Side-chain edits to a minibinder against a bacterial TetR-type protein

A tyrosine, able to offer both an aromatic face and a hydrogen bond, sits among the largely nonpolar helical residues that form the site on this bacterial HTH tetR-type domain-containing protein. The binder is a two-helix minibinder of 67 residues. All structures and changes in binding described here are computed, not measured.

Target sequence: MESIEYKFAETLKSSELSLKQRQVLISSLKLFSEIGFENTTSNLIAEHAGVSEGTVFSYFKTKEGILDAILSRFLEQVIPEVIADFSDKRFIIEQETFSLFLKSIVQDRLVFIQNNKMQVKILLSRSLIDKKISEELGNIIVRSIIKPISPILNQFKENGVIRDWSNERIVRYILALSLSYTIPMIINDNGDINIDKVTSEIVECLSFALVTVK

Starting binder: GPTPEQLEQFEKSFNKHFKALIKKATLLLKLISKAKKPTKEAIQAKKDFEQAQKEFMELVAKFAALH

A model of the two together, with the target as the first chain:
Amino acid sequence: MESIEYKFAETLKSSELSLKQRQVLISSLKLFSEIGFENTTSNLIAEHAGVSEGTVFSYFKTKEGILDAILSRFLEQVIPEVIADFSDKRFIIEQETFSLFLKSIVQDRLVFIQNNKMQVKILLSRSLIDKKISEELGNIIVRSIIKPISPILNQFKENGVIRDWSNERIVRYILALSLSYTIPMIINDNGDINIDKVTSEIVECLSFALVTVK
Amino acid sequence: GPTPEQLEQFEKSFNKHFKALIKKATLLLKLISKAKKPTKEAIQAKKDFEQAQKEFMELVAKFAALH
């Protein structure tokens, strides 16, 4: 399973962090996800992690410091690994048309967001209000999405299938559409989206803008 | 396929609606993070966000139908 929570815990096993530090981070991520950042107290973290409240703050100083440590690990290790898993999927290489290529990408990413909505909520909420986080996420998008997908996009452009827009522009529209359909699910926890319907609307909209062949 | 004018309108209206949606989402997130219970401001921000979402999805459906 490619859940953010699972991969986060896996990255901690190889880290230089102590067992107690790992338990604080794991417990904090779970509590932030389940009851929200504001409702999570250092006492709740300490109880869940099996450490003293003083131990929590000796490691990370503040609740914000704990969140920053989690977000740094998300950005540096977890998110790049999740994107690398997507880029290695064989179905992307074997797609014959741009519409089928878009469908596979969009559908896979919508399913990922739906299965990880608590963790995506934390990342999104922070990135929307913290310029440092949004800038680092932007750098990850360049390195981990735009760069790996560019050979495929370039092939479609070279074959005259899609307009000669920059790969950054193309990927930005894909991401903006995907995010825009999922924000209500993420922010309000309003249940699941209709993946097939949303995928079809996104693919048709982007095909209107990008496809130059019938 | 779209005319140059249709493509320009697509990009202008997409960027306008996306920026509005993100702005409303950001305000909503700030308001709900400050209070344990919904304030009048948070309730209104949620309605404004939902309207922006509806308008964005209607725009997307409009362009999807042109394909």
């Amino acid at each position: 399973m490619e859940s953010i929570e699972y991969k986060f815990a896996e990255t901690l096993k190889s880290s230089e962090l102590s067992l107690k530090q790992r338990q604080v981070l794991i417990s904090s991520l779970k509590l932030f996800s389940e009851i929200g950042f504001e409702n999570t107290t250092s006492n709740l973290i300490a109880e869940h992690a099996g450490v003293s409240e003083g131990t929590v703050f000796s490691y990370f100083k503040t609740k914000e410091g704990i969140l920053d440590a989690i977000l740094s690990r998300f950005l540096e290790q977890v998110i790049p690994e999740v994107i690398a898993d997507f880029s290695d999927k064989r179905f992307i290489i074997e797609q014959e048309t741009f519409s089928l290529f878009l469908k596979s990408i969009v559908q896979d990413r919508l399913v990922f967001i739906q299965n990880n909505k608590m963790q995506v909520k934390i990342l999104l909420s922070r990135s929307l209000i913290d310029k440092k986080i949004s800038e680092e996420l932007g750098n990850i998008i360049v390195r981990s999405i735009i760069k790996p997908i560019s050979p495929i996009l370039n092939q479609f452009k070279e074959n005259g299938v899609i307009r000669d827009w920059s790969n950054e522009r193309i990927v930005r529209y894909i991401l903006a559409l995907s995010l825009s359909y999922t924000i209500p699910m993420i922010i309000n926890d309003n249940g699941d989206i209709n993946i097939d319907k949303v995928t079809s609307e996104i693919v048709e909209c982007l095909s209107f803008a990008l496809v130059t062949v019938k | 396929g779209p005319t140059p004018e249709q493509l320009e309108q697509f990009e202008k209206s997409f960027n306008k609606h996306f920026k509005a949606l993100i702005k409303k989402a950001t305000l909503l997130l700030k308001l709900i993070s400050k209070a344990k219970k919904p304030t009048k401001e948070a309730i209104q921000a949620k309605k404004d966000f939902e309207q922006a979402q509806k308008e964005f999805m209607e725009l997307v459906a409009k362009f999807a139908a042109l394909h």

Residues numbered above 100 belong to the target, and lower numbers to the binder unless marked otherwise. Each step edits the parent sequence, meaning the best design so far, and is compared with it.

Step 1 combines F14L, L21Q and Q53P, and is predicted to impair binding greatly. On helix 1, F14 lies against target Y173, A176 and L177, whereas leucine reaches only L177. Q21 gains a hydrogen bond to the S180 backbone, but P53 loses one and may distort helix 2. The individual effects cannot be separated.

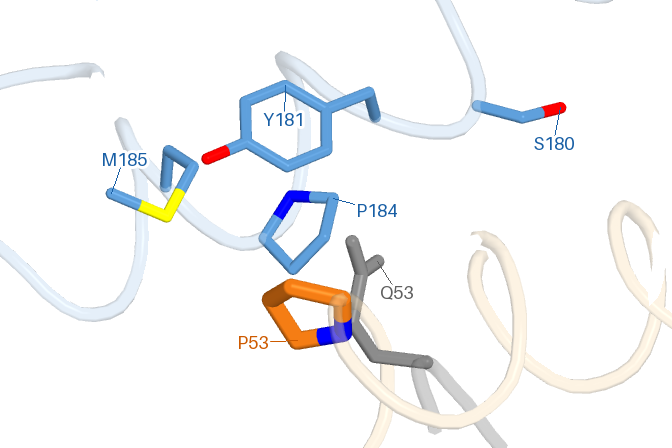
Q53P, with the old side chain in gray, the new one in orange, and target S180, Y181, P184 and M185 in blue. The close-ups each come from a single predicted structure, whose polar contacts are dashed; the text follows the consensus of the predictions, so the two can differ.

With L7R, E11Q and K36L, step 2 ranks far lower. The variant cannot be placed reliably. In the parent sequence, L7 rests on R163, W165 and A209, E11 forms a salt bridge with R169, and loop residue K36 hardly meets the target. Adding positive charge and removing negative charge near two arginines is a plausible cause.

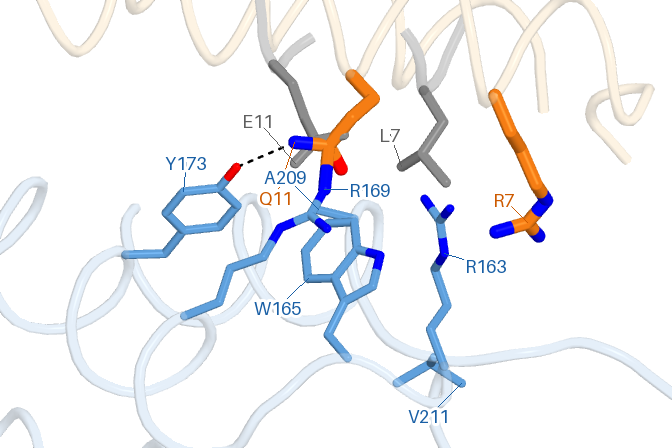
L7R and E11Q with target R163, W165, R169, Y173 and A209.

Step 3 introduces F14L, A25M and S33K along helix 1 and is expected to reduce affinity sharply. No dependable pose emerges. A25 and S33 have little contact to lose, so suspicion falls on removal of the F14 ring, although the longer side chains could also interfere.

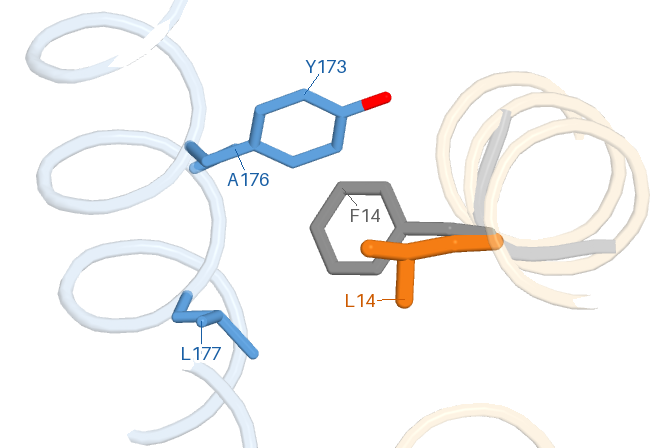
F14L, overlaid on the earlier design's pose, with target Y173, A176 and L177.

In step 4, Q53N is predicted to improve binding. The shorter amide gives up the hydrogen bond to the S180 backbone and only grazes P184, while F49 gains contact with I187 and H67 packs against E204. That hydrogen bond appears dispensable, and helix 2 may settle better elsewhere. Q53N enters the parent sequence.

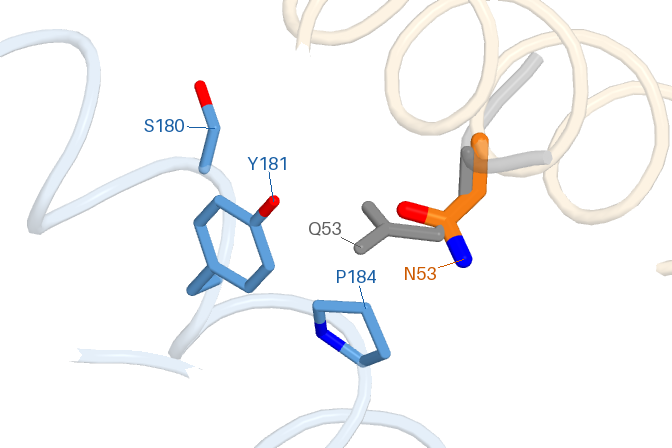
Q53N beside target S180, Y181 and P184.

The K24F variant of step 5 is predicted to bind far more weakly. Neither side chain at this helix 1 position touches the target steadily, so direct contacts offer no explanation. Lost packing of F10 on F208, K30 on I129 and F49 on I183 suggests an indirect effect.

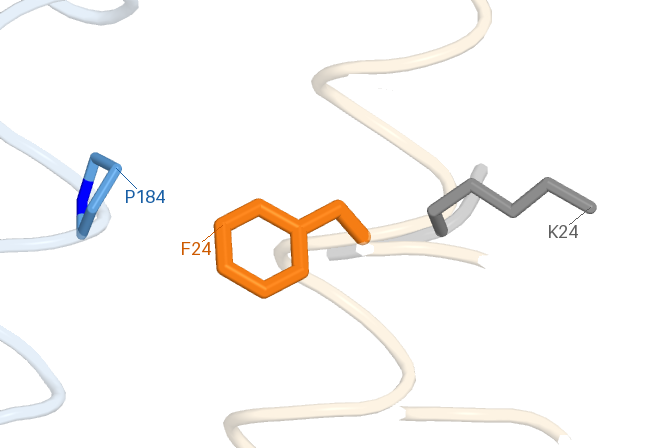
K24F shown with target P184.

Step 6 makes the edit F10Y, and the design ranks far lower. F10, on helix 1, sits among Y173, C205, F208 and A209, while the tyrosine variant has no trustworthy pose. A hydroxyl at the ring tip may be hard to bury in this pocket.

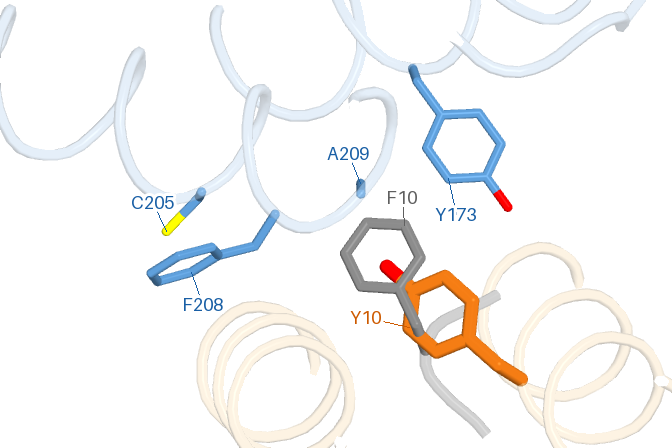
F10Y among target Y173, C205, F208 and A209.

T26V, in step 7, leaves predicted binding about the same. Valine packs against L128 from helix 1, where threonine only brushes it, but the added nonpolar contact brings no clear benefit and is not kept.

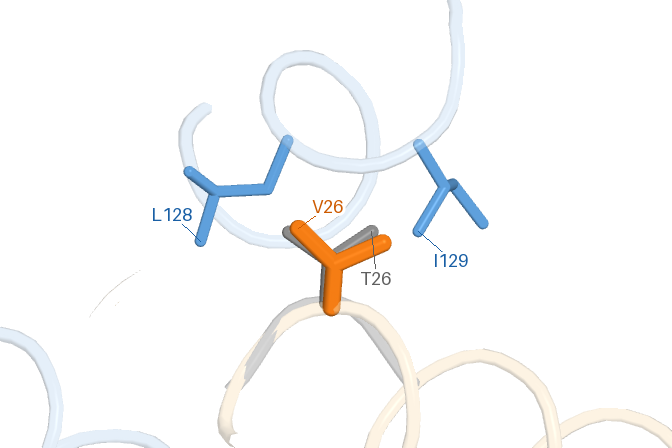
T26V near target L128 and I129.

Under L29Y, M57E and L66Q in step 8, the modelled interface deteriorates severely. Position 29 trades L128 and I187 for S125 and I129. On helix 2, E57 and Q66 still meet Y181 and F208, respectively, though polar side chains probably suit those rings less well. F10 also loses much of its packing, and no single edit can be blamed.

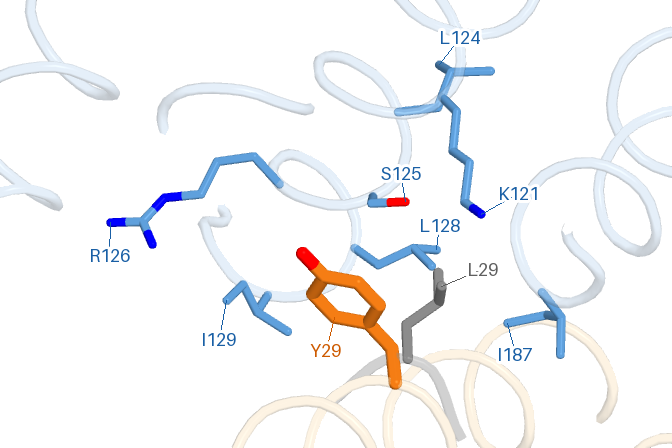
L29Y with target S125, L128, I129 and I187.

Step 9 joins L7Y, F14V and L29F, which together are expected to reduce affinity greatly. All three replace nonpolar contact residues on helix 1, and the new arrangement is too uncertain to interpret. Valine probably cannot span the surface that F14 covers.

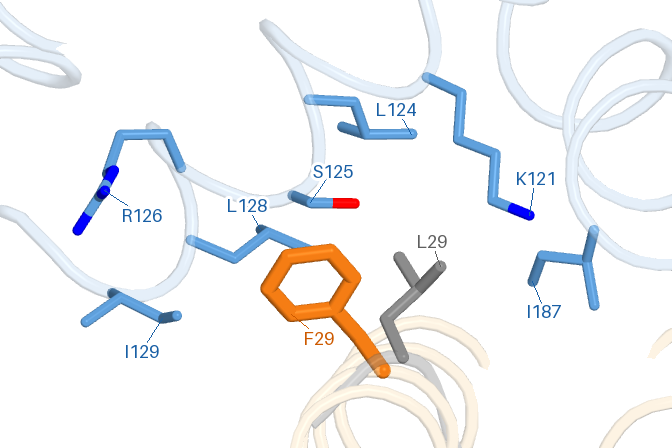
L29F, superimposed on the earlier design's pose, with target S125, L128, I129 and I187.

F18L alone, in step 10, is predicted to impair binding strongly. Both residues contact A176 from helix 1, so the contacts leave the drop unexplained. The broad, flat ring may cover this small target residue better.

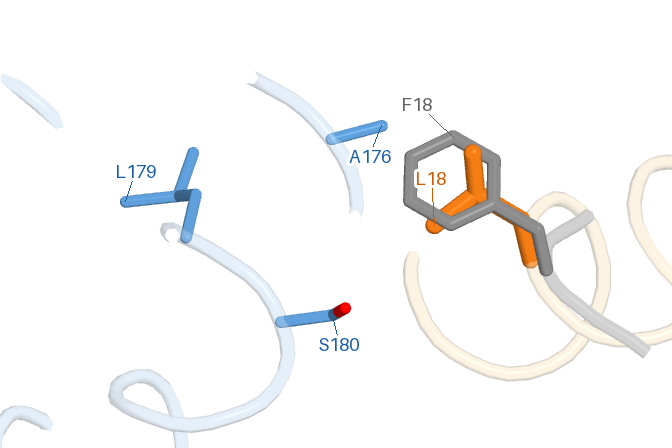
F18L beside target A176, L179 and S180.

Step 11 brings F10W, L29F and S33Y, and is expected to enhance affinity. W10 retains the partners of F10, adds L206 and forms a hydrogen bond to the C205 backbone, presumably through its indole NH. F29 adds S125 to L128 and I187. Where S33 scarcely reaches target E38, Y33 lies against target F37, R126 and I129 and hydrogen-bonds to R126. N15 also gains a hydrogen bond to Y173. The larger rings seem to fill space toward both ends of helix 1, though the credit cannot be divided. All three edits are carried forward.

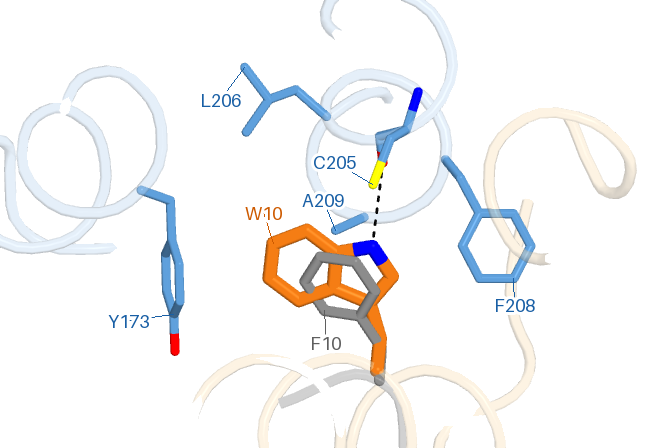
F10W among target Y173, C205, L206, F208 and A209.

With N53F, step 12 ranks about level with the parent sequence. N53 by now rests on P184, and phenylalanine adds Y181, but V60 loses L177. These changes may cancel, and asparagine stays.

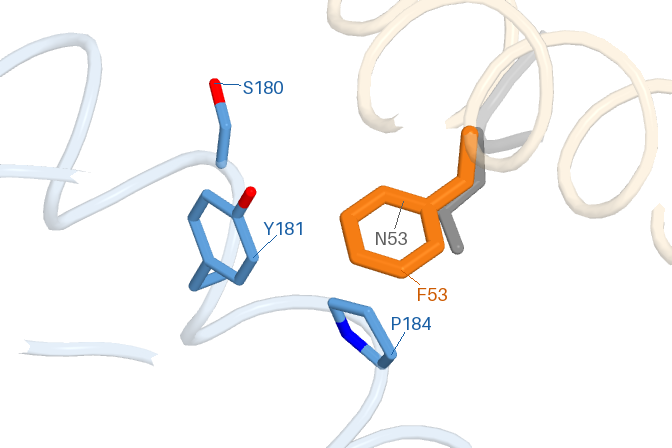
N53F beside target S180, Y181 and P184.

The step 13 variant, carrying A25I, A35G and F63L, is predicted to bind much more weakly. I25 adds I187 to the I183 contact of alanine, G35 loses a faint touch on target E38, and position 63 on helix 2 leaves F208 for C205. Lost aromatic packing or a looser loop could outweigh the added contacts.

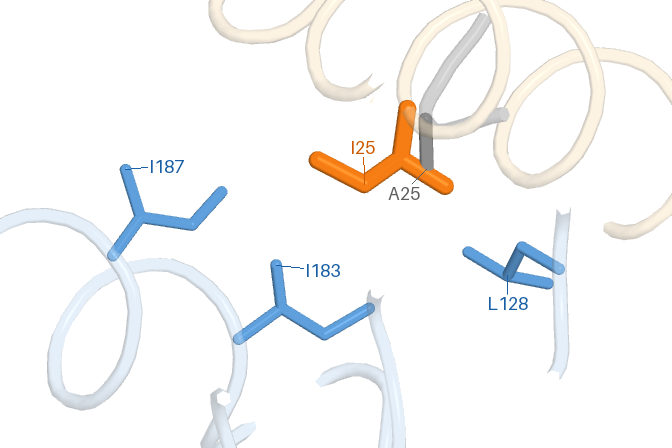
A25I with target L128, I183 and I187.

In step 14, A64K ranks lower. Lysine keeps the contact with E204 and adds a salt bridge to it, but V60, a turn away on helix 2, loses L177, E201 and C205. The charge pair apparently fails to repay that packing.

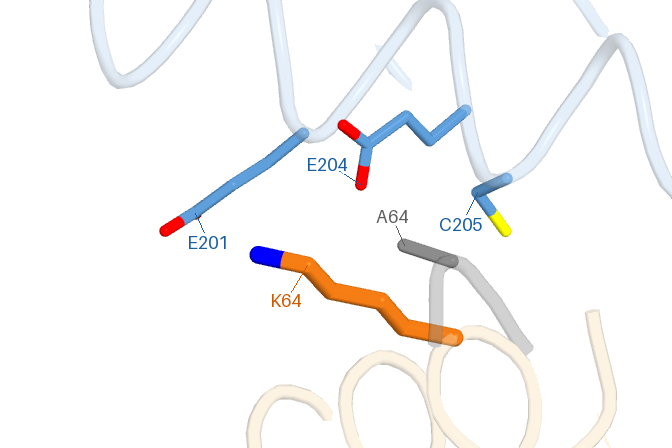
A64K near target E201, E204 and C205.

Step 15 makes the edit F18E, and the modelled interface deteriorates sharply. Glutamate forms a salt bridge with R172 but abandons A176 and L179, while E11 and N15 stop packing against Y173. Together with F18L, this suggests a need for a large nonpolar ring here.

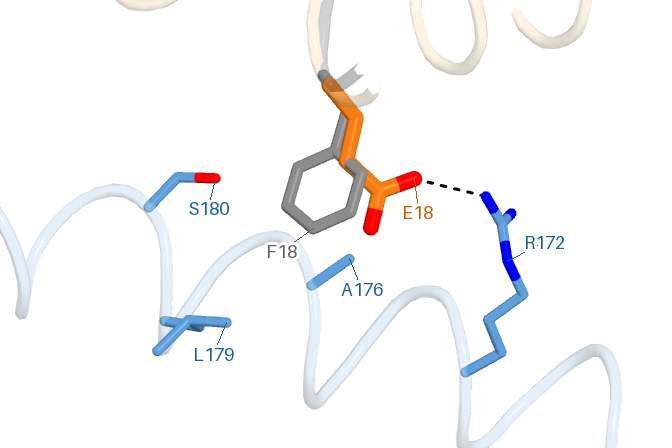
F18E with target R172, A176, L179 and S180.

H67N, in step 16, makes little difference to predicted affinity. At the binder's C terminus, asparagine keeps S207 and F208 and exchanges packing on E204 for a hydrogen bond, seemingly an even trade. Histidine is retained.

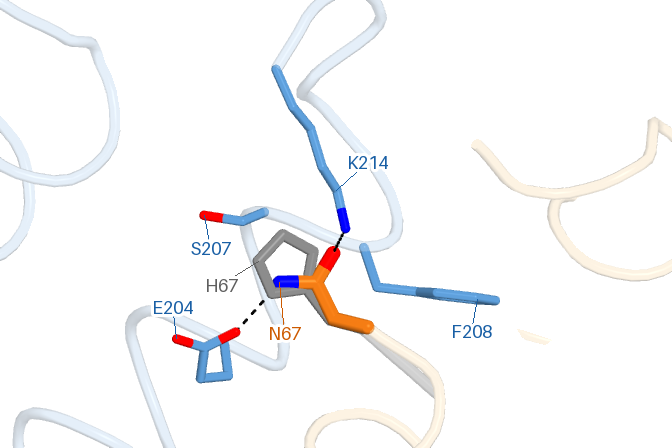
H67N beside target E204, S207, F208 and K214.

The best design is that of step 11, which carries F10W, L29F, S33Y and Q53N. It ranks far higher than the starting binder, and its interface is predicted with confidence.

Final binder: GPTPEQLEQWEKSFNKHFKALIKKATLLFKLIYKAKKPTKEAIQAKKDFEQANKEFMELVAKFAALH

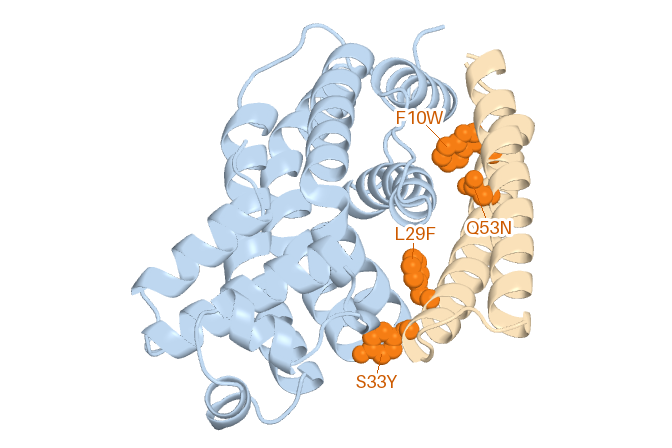
The final complex, with the target in pale blue, the binder in pale orange, and side chains that differ from the start as orange spheres.

Against this target, the predictions favor a row of aromatic side chains on helix 1: tryptophan at 10 between Y173 and F208, phenylalanine at 14 and 18 around A176, and phenylalanine at 29 and tyrosine at 33 near L128 and I129. The gain from W10, F29 and Y33 is supported only as a set. The best design also keeps L7 against W165, acidic E11 opposite R169, and nonpolar F49, F56, M57, V60, F63 and L66 along helix 2. Asparagine is preferred to glutamine at 53, where phenylalanine does about as well as asparagine, and positions 26 and 67 tolerate the modest edits tried. The predictions disfavor tyrosine at 10, leucine or glutamate at 18, phenylalanine at 24, combinations that shrink F14, and salt bridges gained at the expense of nonpolar packing.